# A nanobody against a phage tail fiber assembly protein

The target is a phage tail fiber assembly protein, or possibly one domain of it. All structures and binding effects described here come from computation, and none has been measured.

Target sequence: MKDAEAEKLFRIREAEGTKNSLMQVAGEHIAPLQDAADLEIATEEETSLLEAWKKYRVLLNRVDTSTAPDIEWPIIPAL

Starting nanobody (VHH): QVQLVESGGGLVQPGGSLRLSCAASGFPIEKSFMYWVRQAPGKGPEWLSHMYAYSDYAKYTDSVKGRFTISRDNAKNTLYLQMNSLKPDDTAVYYCVALALEGPPGIYWGQGTQVTVSS

Predicted starting complex, target first:
């Protein structure tokens, strides 16, 4: 495999690993907030944060890693 | 364990400069998304700038673009924010934030450093 092809594949694999890790982080933040919402005990702050993390995860899922390294990653919620 | 420690804040006159440092331990910042966030009194947090994992690519919010520069030194595992042309509106607690992809993946915040811009 030529050096240029190996570099491209490496960047794609790196981006795939990054996306998987970010999806895991997003899921870990969403789960307890979703539980609070499902039980109808979420505070206003928890509801807003749940919406922000879900929006983040939607945008993240749409990231096309085949365009590595030219990827625009979504920004995590500030809280 | 993971730790982020900010330093370099202080009192400065309008038009002045400060350089903030964020020393990280327990994870490699090279493999992390690194952010600067500030929170002024009575306001919500504002994302200012960040660098992608595995990249020197940096982004800035419009309010600081051209005045602030984010950088990192992977050998020292330290993130920096060079702040020039400071204005009273820049007064806030400044936080270093890491989205770590290795070690325990997660989001980690420093304790913050106060920056006060006053004539």
């Amino acid at each position: 495999m030529k050096d240029a092809e190996a570099e491209k594949l490496f960047r794609i694999r790196e981006a795939e690993g990054t996306k998987n890790s970010l999806m895991q982080v997003a899921g870990e933040h969403i789960a307890p907030l979703q539980d609070a919402a499902d039980l109808e005990i979420a505070t206003e702050e928890e509801t807003s944060l749940l919406e922000a993390w879900k929006k983040y995860r939607v945008l993240l899922n749409r990231v096309d890693t085949s365009t590595a390294p030219d990827i625009e990653w979504p920004i995590i919620p500030a809280l | 364990q993971v730790q982020l420690v900010e330093s370099g804040g202080g009192l400065v006159q309008p038009g002045g400069s400060l350089r903030l440092s964020c020393a990280a331990s327990g994870f490699p910042i090279e493999k992390s998304f690194m952010y600067w966030v500030r929170q002024a009194p009575g306001k919500g947090p504002e994302w200012l700038s960040h660098m992608y994992a595995y990249s020197d690519y940096a982004k800035y919010t419009d309010s600081v673009k051209g005045r602030f520069t984010i950088s990192r030194d992977n050998a020292k595992n330290t993130l920096y924010l060079q702040m020039n042309s400071l204005k009273p509106d820049d007064t806030a607690v400044y936080y270093c934030v890491a989205l770590a992809l290795e070690g325990p993946p997660g989001i980690y915040w420093g304790q913050g450093t106060q920056v006060t811009v006053s004539s």

Residues are numbered sequentially along each chain, not by an antibody scheme. The starting design lies across a helical face of the target and a loop near its C terminus. The binder's F33, L99, L101 and I107 meet the helical face, which includes target T18, L22 and V25. Its Y35, W47, H50 and Y52 line the loop around target W73, I75 and I76, while its K59 forms a salt bridge with target E72.

## The helical face and W73

The first design changes L to W at position 101 and is disfavored by the calculation. This CDR3 leucine rests against target T18, S21 and L22, whereas the tryptophan variant has no reliable pose. The indole may be too bulky here, and the starting design remains the best design so far.

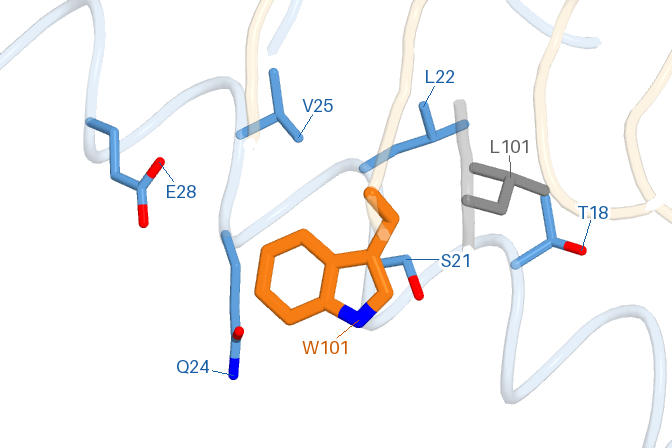
L to W at position 101 near target T18, S21 and L22, with the old side chain gray, the new one orange and target residues blue. In every panel, a dashed line is a polar contact in that particular model; some don't hold up in repeat predictions, and the text doesn't count them.

Y to H at position 52, in CDR2, comes out behind in the prediction. The tyrosine lies against target W73 and hydrogen bonds to its backbone. Histidine is shorter and may not reproduce that arrangement, although the model is too uncertain to show what it does instead.

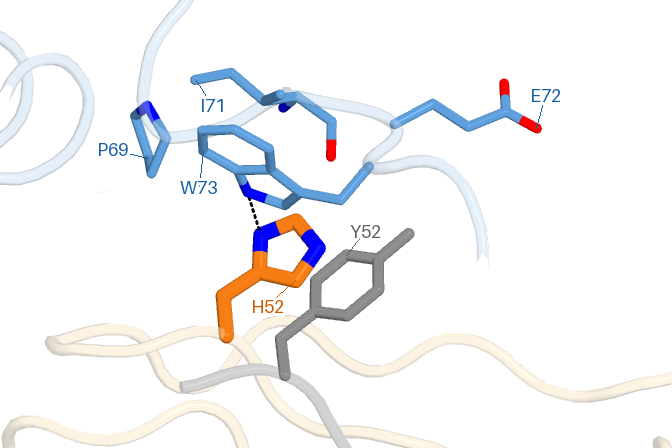
Y to H at position 52, near target E72 and W73.

F to L at position 33 is predicted to diminish binding. The CDR1 phenylalanine spans target T18, L22 and W73, linking helix and loop. Leucine keeps the hydrophobicity but lacks the broad ring, and no dependable complex emerges.

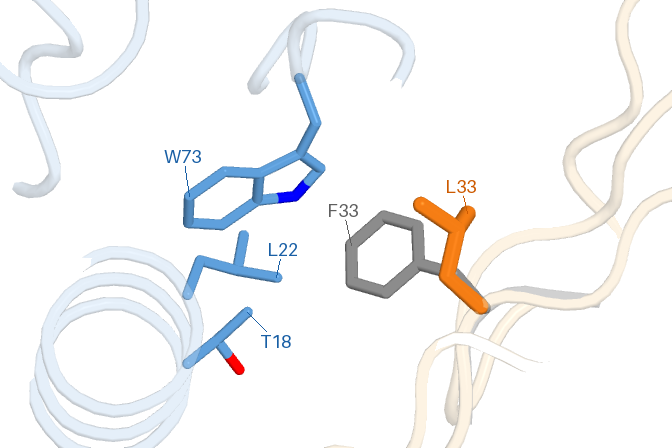
F to L at position 33, overlaid on the earlier pose beside target T18, L22 and W73.

Combining F to D at position 33 with L to V at position 101 scores below the start, again without a settled pose. Aspartate brings charge to a largely nonpolar patch, and valine has less reach toward the target helix. Either mutation could be responsible.

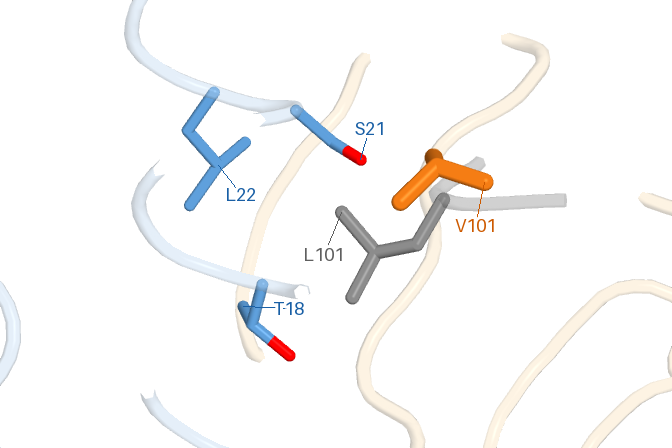
L to V at position 101, near target T18, S21 and L22.

## The CDR1 and CDR3 loops

K to G at position 31 together with G to S at position 106 is computed to be unfavorable. The binder's K31 has no persistent target contact, and its G106 only grazes target V25. The contacts do not explain why the pose becomes uncertain, though adding or removing glycine can alter a loop's preferred shape.

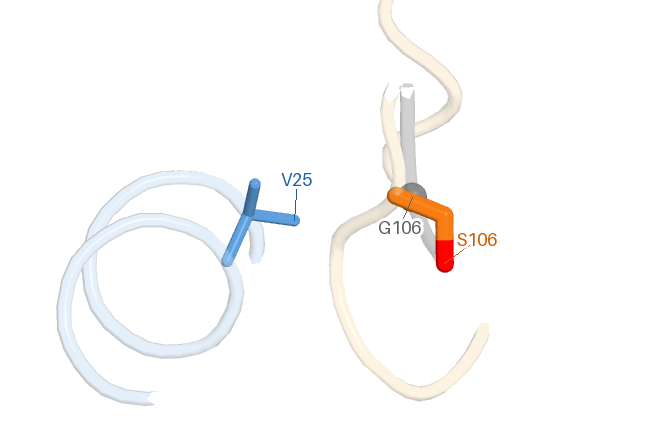
G to S at position 106, overlaid on the earlier pose beside target V25.

I to L at position 107 scores below the best design so far. The CDR3 isoleucine nestles among target V25, H29, W53 and I76. Leucine is the same size but branches farther from the backbone, and its failure to give a clear pose suggests that shape matters here.

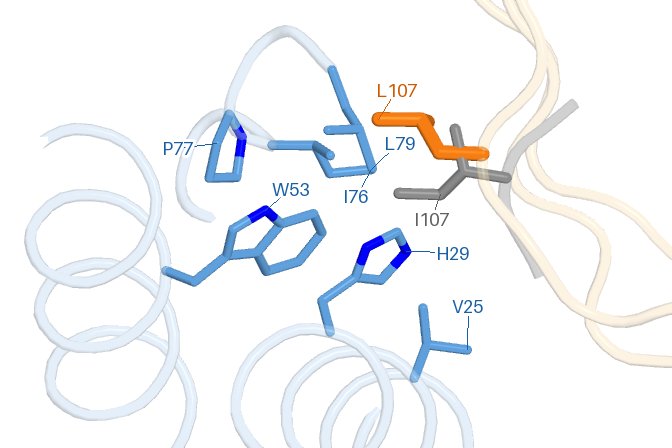
I to L at position 107, among target V25, H29, W53 and I76.

The calculation disfavors I to V at position 29. This binder residue makes no steady contact with the target, so contacts cannot account for the loss of a reliable pose. That so mild a mutation unsettles it suggests the starting pose is fragile, and that setbacks from this design deserve cautious reading.

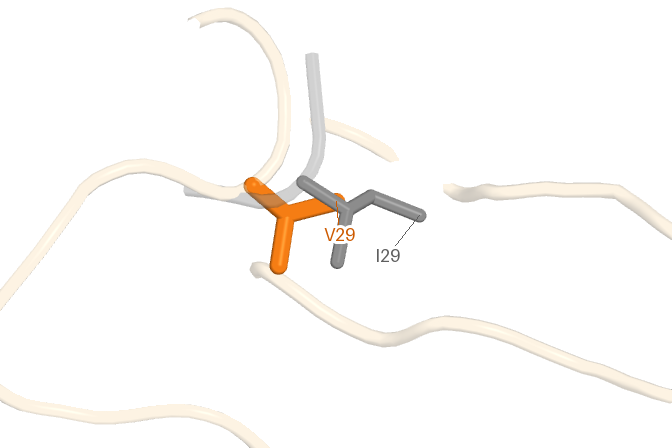
I to V at position 29, with no target residue close enough to be drawn.

Y to L at position 35 comes out behind in the prediction. The tyrosine lies against target I76, while the leucine variant cannot be placed with confidence. A shorter, nonaromatic side chain may cover the target loop less well.

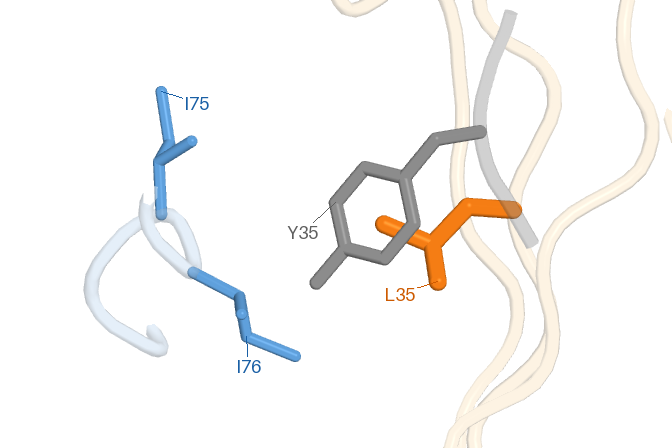
Y to L at position 35, near target I75 and I76.

F to I at position 33 is also computed to be unfavorable, leaving the pose unresolved. Like leucine, isoleucine offers no flat ring to target T18, L22 and W73. Together the two results suggest that hydrophobicity alone is not enough at this position.

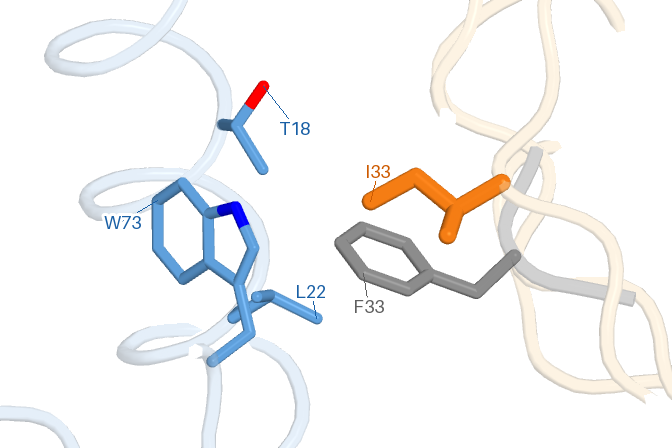
F to I at position 33, near target T18, L22 and W73.

L to F at position 99 is predicted to diminish binding. The CDR3 leucine sits against target L22, V25 and I76, and a rigid ring may crowd that space. No trustworthy pose results, and the starting design is still the best design so far.

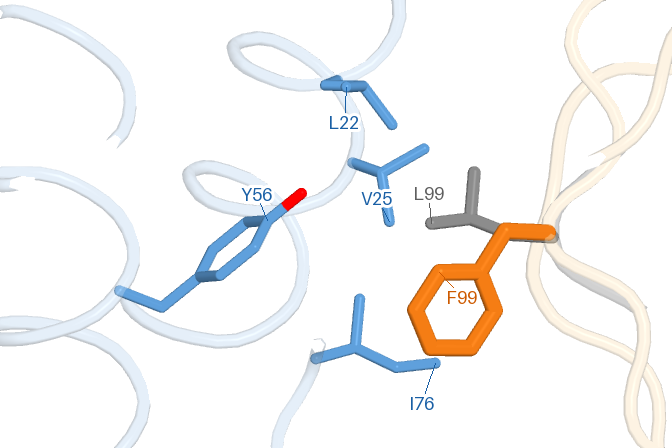
L to F at position 99, overlaid on the earlier pose beside target L22, V25 and I76.

## The region around V25 and H29

G to D at position 106 is favored by the calculation. Where glycine merely brushes target V25, aspartate forms a hydrogen bond with target H29. A carboxylate is a natural partner for a histidine ring, and this added polar contact plausibly helps anchor CDR3. The mutation is carried forward.

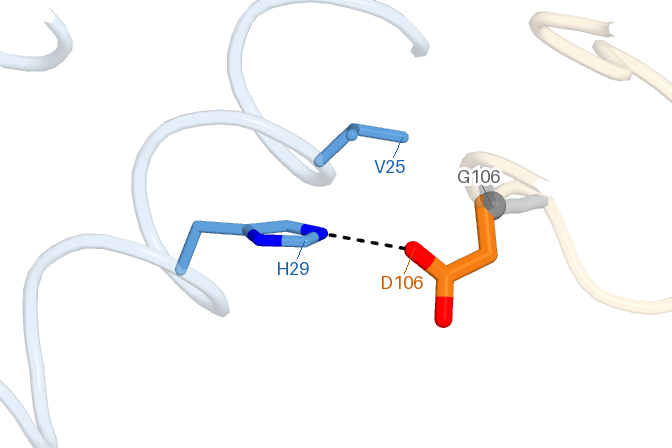
G to D at position 106, near target V25 and H29.

On that background, I to F at position 107 scores far below the best design so far. Isoleucine fits against target V25, W53 and I76, but phenylalanine yields no convincing pose. With leucine also disfavored, this hollow appears to prefer a compact, beta-branched side chain, and isoleucine stays.

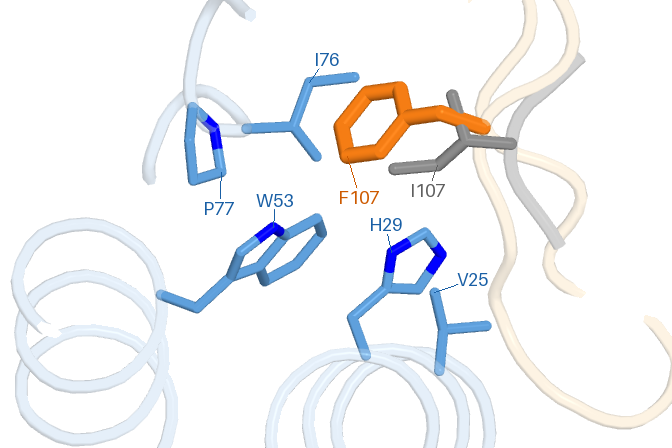
I to F at position 107, overlaid on the earlier pose among target V25, H29, W53 and I76.

## CDR2 beside W73 and E14

Y to D at position 52 together with Y to F at position 54 is predicted to boost binding greatly. The binder's D52 still contacts target W73 but lacks the tyrosine's backbone hydrogen bond. Its F54 lies against target E14, as the tyrosine did, and its I107 loses contact with target V25.

These contacts do not explain the gain, and neither mutation can be credited alone. The result does show that the hydrogen bond is dispensable in this background, so its loss may not be what holds histidine back. Both mutations are kept.

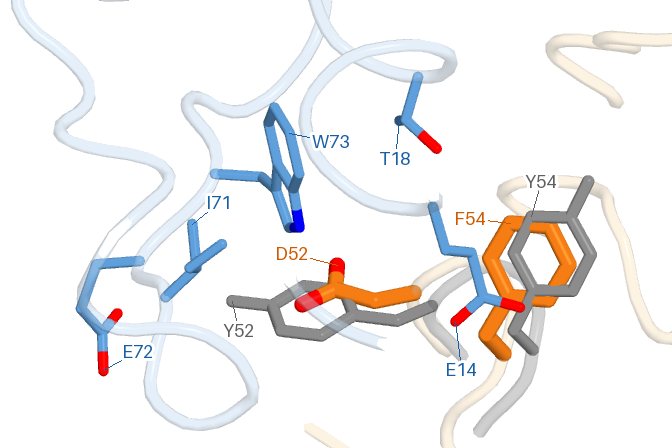
Y to D at position 52 and Y to F at position 54, near target E14, E72 and W73.

## The surface around L22 and I76

L to A at position 99 comes out ahead in the prediction. Leucine presses on target L22 and I76, whereas alanine only skims them, and the binder's I107 regains its contact with target V25. A smaller residue may let CDR3 settle more comfortably, a reading consistent with the result for phenylalanine. This becomes the best design so far.

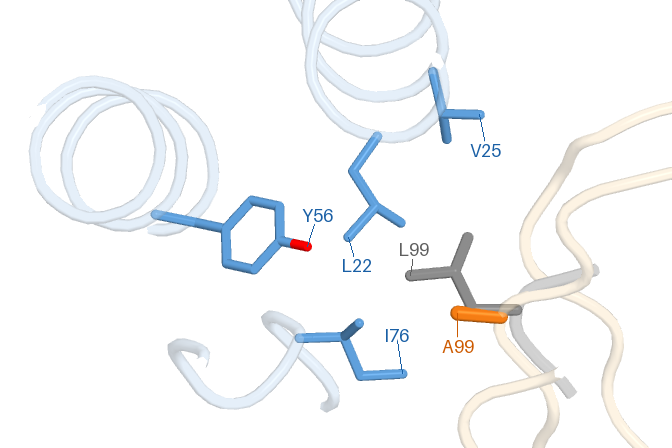
L to A at position 99, near target L22, V25 and I76.

Y to R at position 35 is strongly disfavored by the calculation. The tyrosine now covers both target I75 and I76, and with arginine no credible pose is found. Burying a positive charge against these nonpolar side chains is probably costly.

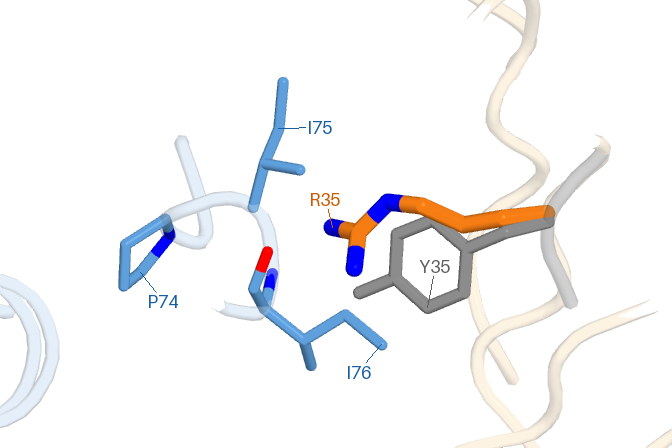
Y to R at position 35, overlaid on the earlier pose beside target P74, I75 and I76.

Y to N at position 35 comes out far behind in the prediction. Asparagine loses target I75 and hardly reaches I76, and the binder shifts. Its H50 moves from target I75 to W73, its A100 and P105 pick up target L22 and Q24 respectively, and its L101 leaves target T18 and L22. Taken with leucine and arginine, this suggests that the tyrosine ring helps set the position of the whole nanobody, and it is retained.

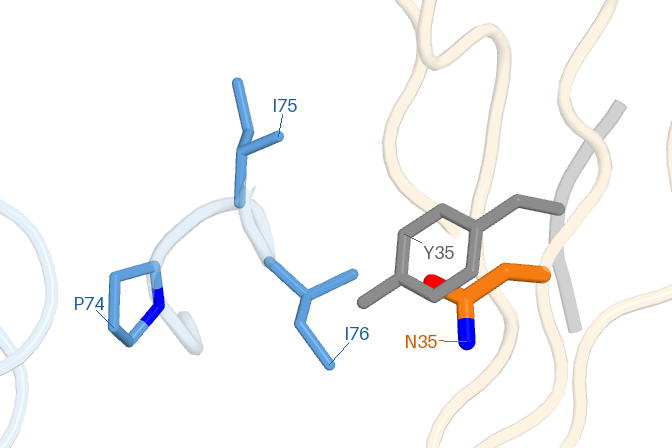
Y to N at position 35, near target P74, I75 and I76.

A to L at position 99 combined with L to D at position 101 is computed to be highly unfavorable, and the pose becomes uncertain. Leucine returns to where alanine lightly touches target L22 and I76, while aspartate replaces the leucine that covers target T18 and L22. Since L99 is compatible with a defined pose in an otherwise identical design, the lost pose points to the charge or lost packing at position 101. Neither mutation is kept.

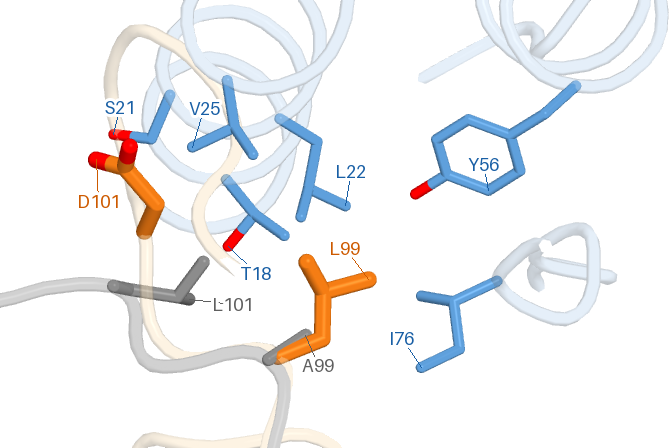
A to L at position 99 and L to D at position 101, overlaid on the earlier pose near target T18, L22 and I76.

## What the target wants

The best design overall carries D52, F54, A99 and D106. It comes out far ahead of the start in the prediction, and its interface is modelled with confidence.

Final sequence: QVQLVESGGGLVQPGGSLRLSCAASGFPIEKSFMYWVRQAPGKGPEWLSHMDAFSDYAKYTDSVKGRFTISRDNAKNTLYLQMNSLKPDDTAVYYCVAAALEGPPDIYWGQGTQVTVSS

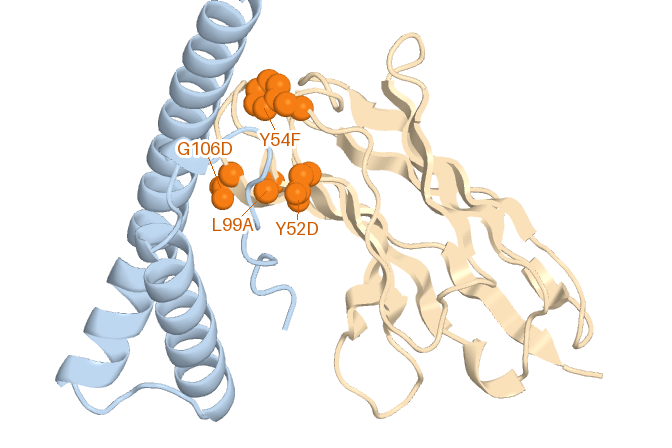
The final complex, with the target pale blue, the binder pale orange and side chains that differ from the start as orange spheres.

The predictions favor a largely nonpolar core of well-fitted side chains. The binder's F33 supplies a ring across target T18, L22 and W73, and its Y35 supplies another over target I75 and I76. Leucine suits position 101 on the helix, isoleucine suits position 107 among target V25, W53 and I76, and position 99 does best with a small alanine.

Around this core, the calculation favors aspartate at binder position 106, facing target H29, and the pairing of D52 and F54 beside target W73 and E14. The binder's K59 keeps its salt bridge with target E72, and its P45, W47, H50 and W109 line the target's C-terminal loop, though these positions are untested.

The predictions argue against removing the rings at binder positions 33 and 35, forcing aromatic bulk into 99, 101 or 107, and placing charge at 35 or 101. Even a swap between similar hydrophobic residues can be disfavored, so shape deserves as much attention as chemical class.